Student: The target is dihydroneopterin aldolase from Chitinophagaceae.

Target sequence: MEAVMQIELQKIRLYGYHGFDAGEEIVGGEYEVNILTSYIPVDIVINKIEETIDYTVLLEVVKQRMERPTLLLETLATEIASEIIAKFSIVTAVEISIYKLHPPIENFQGSVGVTYKVKR

Starting minibinder: NSELSEEEKEEFKEALAELVKMFKELAKKSGDKKAKRVYKTLKVYLKNMELGYPYSKRQLKAIVKAVEKELKKLKEILAQQ

The predicted pose of the binder on its target:
Amino acid sequence: MEAVMQIELQKIRLYGYHGFDAGEEIVGGEYEVNILTSYIPVDIVINKIEETIDYTVLLEVVKQRMERPTLLLETLATEIASEIIAKFSIVTAVEISIYKLHPPIENFQGSVGVTYKVKR
Amino acid sequence: NSELSEEEKEEFKEALAELVKMFKELAKKSGDKKAKRVYKTLKVYLKNMELGYPYSKRQLKAIVKAVEKELKKLKEILAQQ
């Protein structure tokens, strides 16, 4: 039997200054980031941090990349996923979603975002 | 604990509306293209707040801070014209 372990960070709330429009670059906005990482555990008993994915490192990767203003959400998503893959050799898949919450879109009470999925 | 009371939300909307009104006039006087785009964004935020769109306390504070910072820049631009 082969198992897959998934480590998730959900509803990470960050403030950022991403976007193409000058208003968004200056005013900023609220973002939600969700990350799901997958790996194949080497044992059914996991007792050590190096046998899993340290979610505090995942969070730090997200926080640091989201601090740098970026034109496209797609760029944020792909670069964060790439860094996670580079940092964790055991990771077999990453799924990341990034939502701009309450964007300044006229008559729109919602969120806009991207989802990026990648396998090793 | 990031939520504002209904009274606090109303006070915030009124304060933001005054700042945006001042920003509109200074942006118009300056002719600054970037300031006009910022005003358009602020107007949408204010309209959405009037429609009851639920902004977090953090986002509301950040919007006001950004408006105040940009107002200062506009006043400096106008002082040099």

Every structure and binding verdict here comes from computation, not experiment.

The first trial is V to W at position 38, in the binder's second helix, where valine rests against target I26. What happens?

Tutor: It scores below the starting design, and the model cannot place it reliably. Tryptophan is probably too bulky for the space valine fills. We keep the starting design.

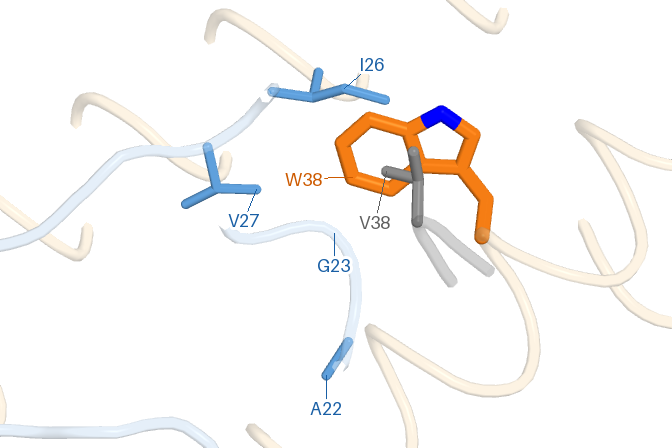
V to W at position 38 near target A22, G23, I26 and V27, with the old side chain gray, the new one orange and target residues blue. Only one of the repeated predictions is pictured each time, with dashes for its possible hydrogen bonds; the text follows the consensus of the predictions, so the two can differ.

Student: What about L to D at position 42, a turn further along? The leucine touches target V27.

Tutor: That design is far less likely to bind, by the model, and has no trustworthy pose. A charge against a nonpolar valine is probably costly, so leucine stays.

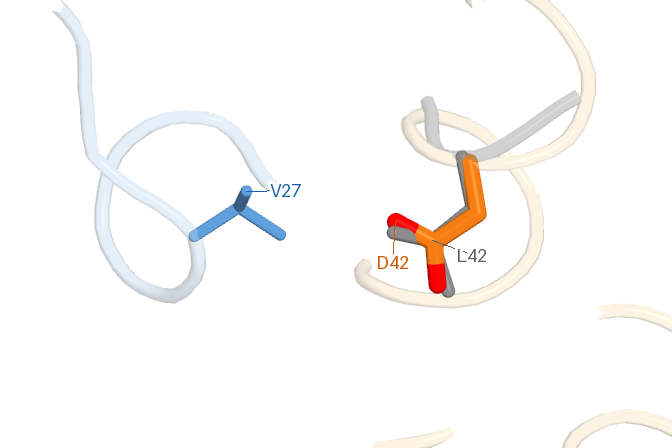
L to D at position 42, with target V27.

Student: Next come K to N at position 34 and Y to K at position 53. K34 touches target I26. Y53, in the binder's loop, contacts target H102 and Q109 and hydrogen-bonds to H102 and the G110 backbone.

Tutor: The pair scores about level with the start and is not kept. N34 only grazes target A22 and I26, while K53 hydrogen-bonds to the backbone of target L101, Q109 and G110. Binder R58 loses its salt bridge to target E30. Gains and losses may cancel, but we cannot separate the mutations.

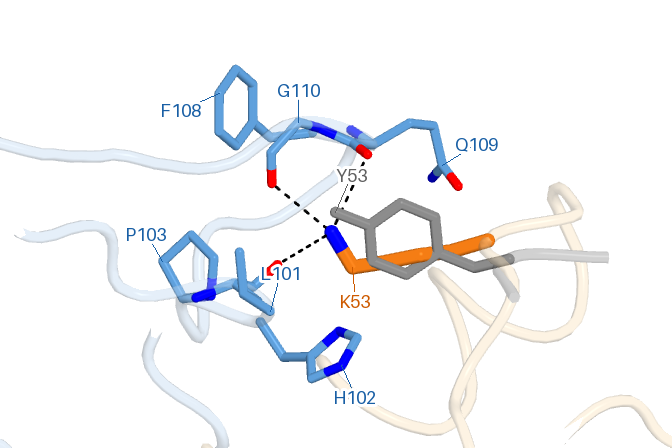
Y to K at position 53, with target L101, H102, Q109 and G110.

Student: And Y to I at position 53 alone, replacing that same hydrogen-bonding tyrosine?

Tutor: This is predicted to bind more tightly and becomes the best design so far. Isoleucine still touches target H102 and Q109, without the hydrogen bonds, and binder A66 now reaches target V27. Those bonds appear dispensable, and a compact nonpolar side chain may fit better.

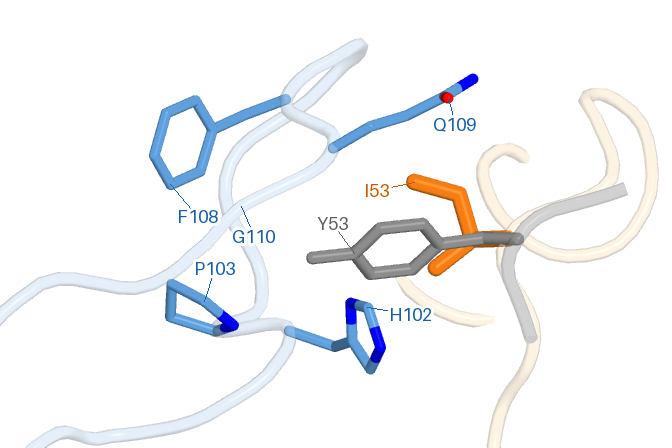
Y to I at position 53, with target H102, Q109 and G110.

Student: In the third helix, A66 now lies against target I26 and V27. How does A to S at position 66 fare?

Tutor: The prediction hardly moves, so alanine stays. Serine keeps the V27 contact but not I26, and seems small enough to be tolerated.

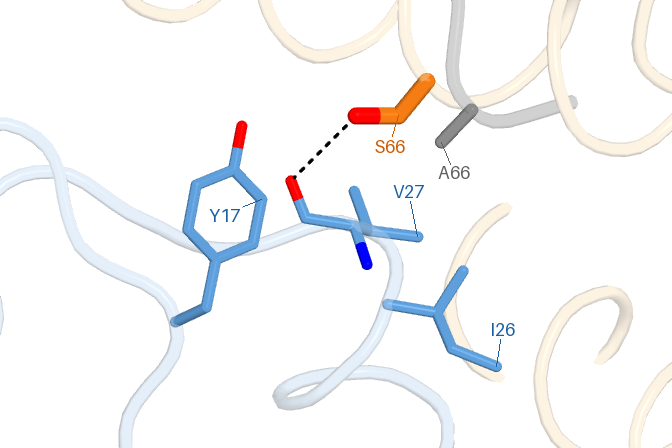
A to S at position 66, with target Y17, I26 and V27.

Student: Suppose we combine V to R at position 44 with Y to M at position 45. V44 touches target P104, I105 and E106. Y45 touches target V27 and P104 and hydrogen-bonds to the G28 backbone.

Tutor: That scores far below the best design so far, with no dependable pose, and is dropped. Arginine may crowd a largely nonpolar contact, and methionine lacks tyrosine's ring and hydroxyl. Either or both could be responsible.

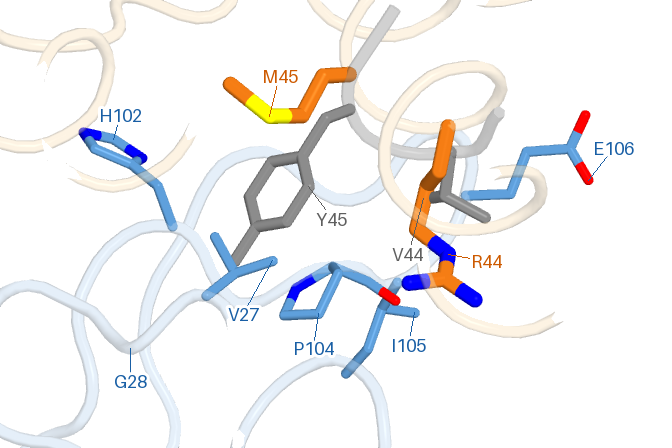
V to R at position 44 and Y to M at position 45, laid onto the earlier design's pose, with target V27, G28 and P104 to E106.

Student: Back in the loop, Y55 leans on target H102. What does Y to M at position 55 do?

Tutor: By the model, the design is far more likely to bind, and we carry it forward. Methionine still touches H102. Binder Y45 gives up target V27 and G28 to contact H102 and hydrogen-bond to its backbone. Binder I53 reaches target N107, while binder T41 loses its hydrogen bond to target D21. A slimmer, flexible side chain may let the binder settle differently around the histidine.

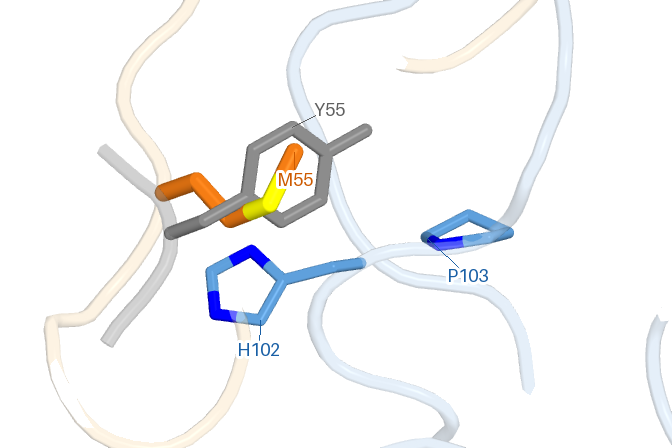
Y to M at position 55, with target H102 and P103.

Student: How about V to I at position 44, where valine still meets target P104, I105 and E106?

Tutor: Predicted binding is essentially unchanged. Isoleucine touches the same residues, so its extra carbon seems to add little. The mutation is not adopted here.

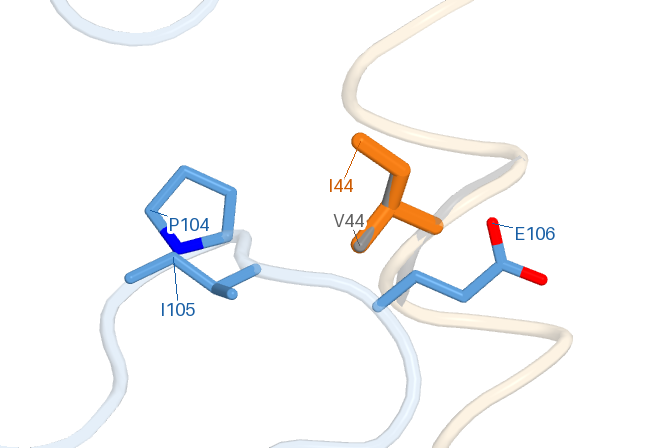
V to I at position 44, with target P104, I105 and E106.

Student: Now V to I at position 44 comes with A to G at position 62. The valine has those same neighbors, and A62, in the third helix, touches target Y15.

Tutor: Together they score above the best design so far, and both are kept. I44 retains valine's contacts, G62 only skims target Y15 and V27, and binder T41 and A66 gain contact with V27. Since isoleucine alone made no difference, the gain points to glycine, alone or in partnership. Removing a methyl group may let the helix sit closer.

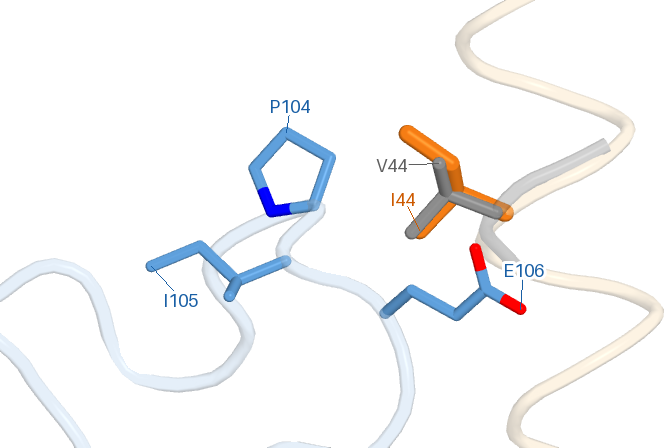
V to I at position 44, with target P104, I105 and E106.

Student: Binder R58 hydrogen-bonds to the backbone of target R13 and touches Y15 and E30. What about R to M at position 58?

Tutor: It scores about the same, so arginine stays. Methionine lies against target R13, L14, Y15 and E30, which may make up for the lost hydrogen bond.

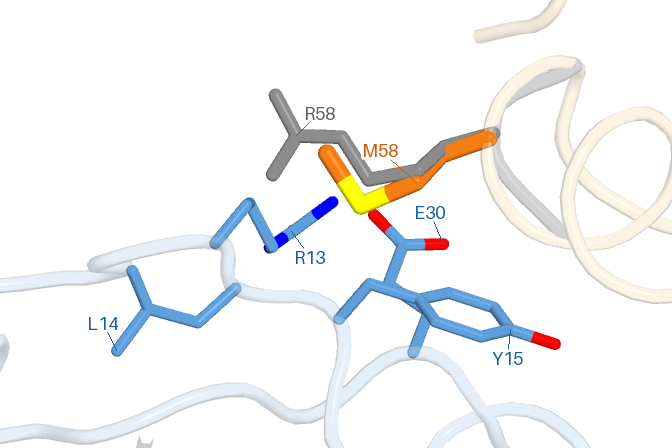
R to M at position 58, with target R13, L14, Y15 and E30.

Student: And I to L at position 63? The isoleucine only brushes target Y15 and V27.

Tutor: The model finds it about equally likely to bind, and it is not kept. Leucine is just as peripheral, which probably explains why the shape matters little.

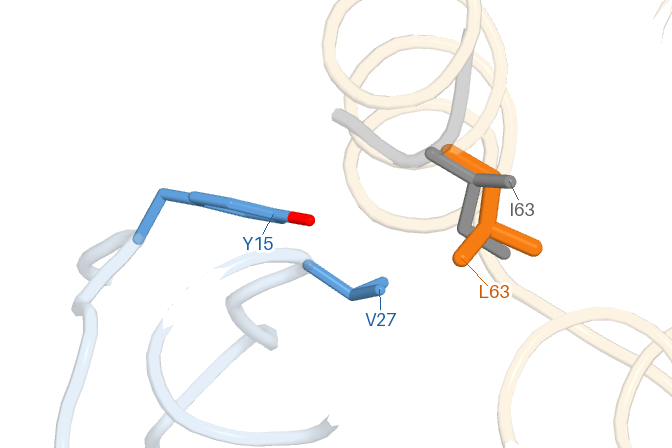
I to L at position 63, with target Y15 and V27.

Student: This trial pairs R to M at position 58 with Q to S at position 59. R58 contacts target R13, Y15 and E30. Q59 hydrogen-bonds to the backbone of target G28 and E30 and touches G29 and H102.

Tutor: The pair is predicted to bind more weakly and is discarded. M58 touches target R13 and E30, and S59 has just a hydrogen bond to E30. Binder Y45 and S56 also lose interactions with target H102. The methionine alone was neutral, so serine is the likely cause, apparently too short to span glutamine's contacts.

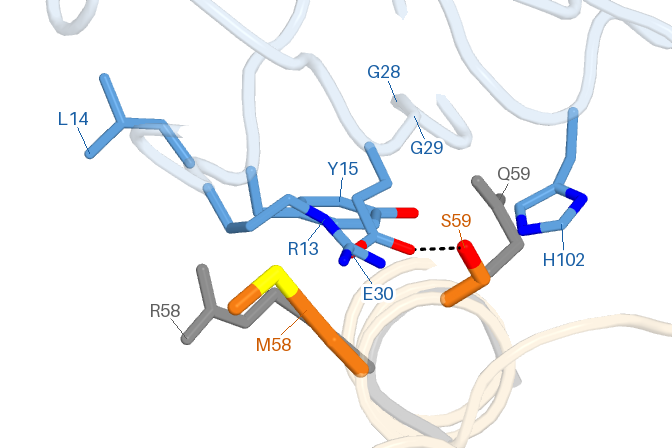
R to M at position 58 and Q to S at position 59, with target R13, G28, G29, E30 and H102.

Student: What does A to S at position 66 do in the current design, where alanine touches target V27?

Tutor: It scores level with the best design so far. Serine keeps that contact and hydrogen-bonds to the V27 backbone, perhaps only repaying the cost of taking its hydroxyl from water. Alanine remains.

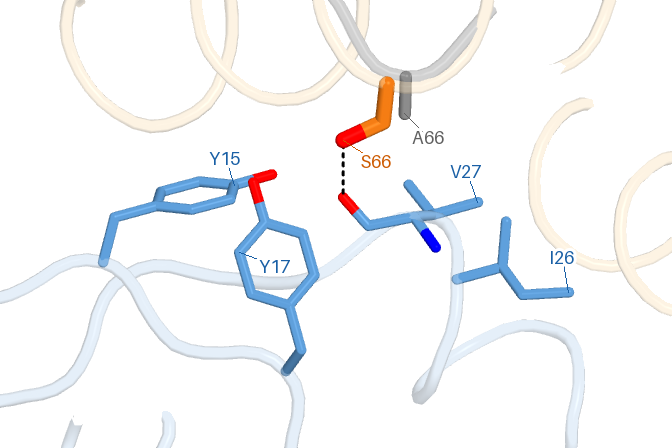
A to S at position 66, with target Y15, Y17, I26 and V27.

Student: Consider R to S at position 37 with R to M at position 58. R37 forms a salt bridge with target D21 and touches A22, while R58 meets target R13, Y15 and E30.

Tutor: Predicted binding holds steady, and neither is adopted. S37 keeps only A22, and M58 touches the same residues as arginine without the hydrogen bond. The salt bridge seems to contribute little, perhaps because water competes for both charges.

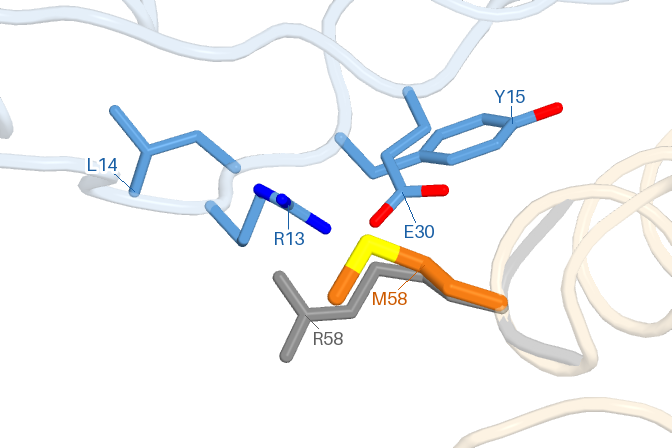
R to M at position 58, with target R13, L14, Y15 and E30.

Student: Binder E70, further along the third helix, touches target I26. How does E to F at position 70 fare?

Tutor: It is no more or less likely to bind, by the model, so glutamate stays. Phenylalanine also touches I26, and binder V38 and L42 gain contact with target V27. The contacts don't explain why this brings no benefit.

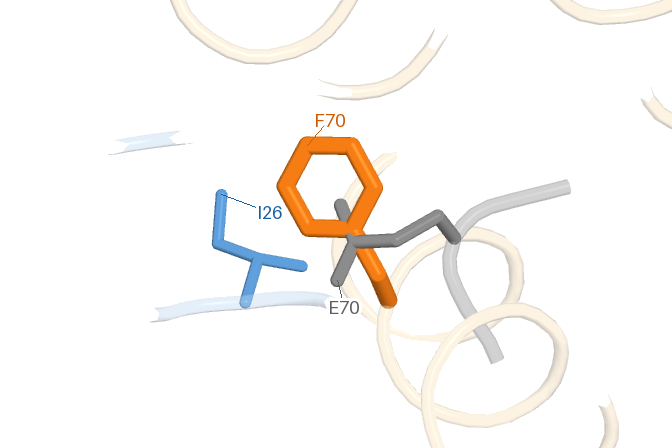
E to F at position 70, with target I26.

Student: And L to I at position 51, in the second helix, where leucine touches target N107?

Tutor: Its score is much the same, and leucine is retained. Isoleucine also touches N107, though binder N48 loses contact with target E106. Either shape seems to serve.

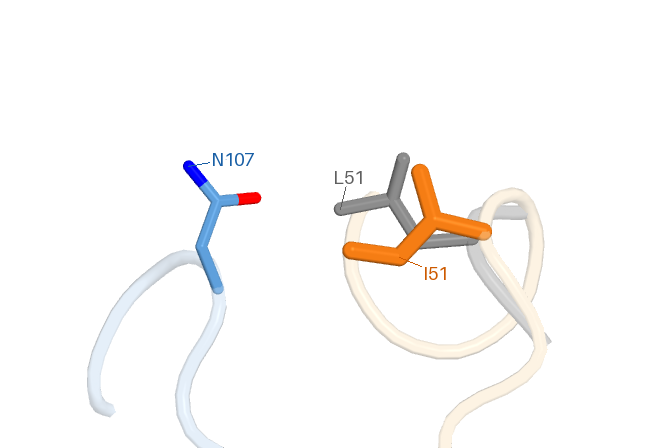
L to I at position 51, with target N107.

Student: Which design is best overall?

Tutor: The one with V to I at position 44, Y to I at position 53, Y to M at position 55 and A to G at position 62. It scores far above the start, with a confidently predicted interface.

Final sequence: NSELSEEEKEEFKEALAELVKMFKELAKKSGDKKAKRVYKTLKIYLKNMELGIPMSKRQLKGIVKAVEKELKKLKEILAQQ

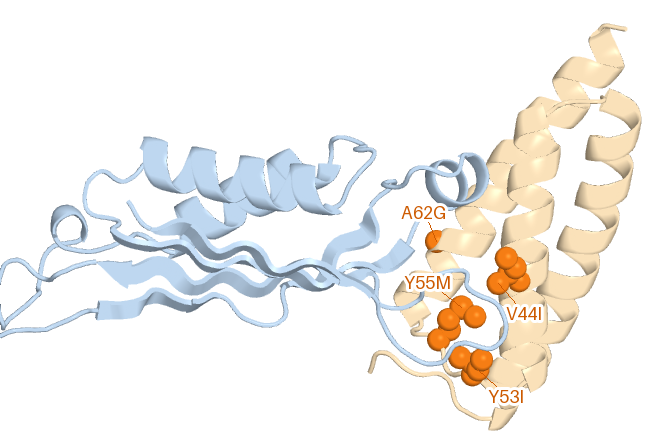
The final complex, with the target pale blue, the binder pale orange and side chains that differ from the start as orange spheres.

Student: So what does this target want from a binder?

Tutor: The predictions favor modest nonpolar side chains near target I26 and V27, as in binder V38 and L42. Along target H102 to Q109, they favor valine or isoleucine at binder position 44, isoleucine at 53 and methionine at 55. Binder Y45 and N48 hydrogen-bond to that stretch's backbone, though neither was changed alone.

Near target G28 to E30, they favor a long polar side chain, glutamine, at binder position 59. Beside target Y15, they favor glycine at 62, at least together with I44. Binder positions 37, 51, 58, 63, 66 and 70 tolerate the replacements tried, and an added hydrogen bond does not guarantee a gain.

They argue against a bulky ring at 38, a negative charge at 42, shortening 59, and combining arginine at 44 with methionine at 45.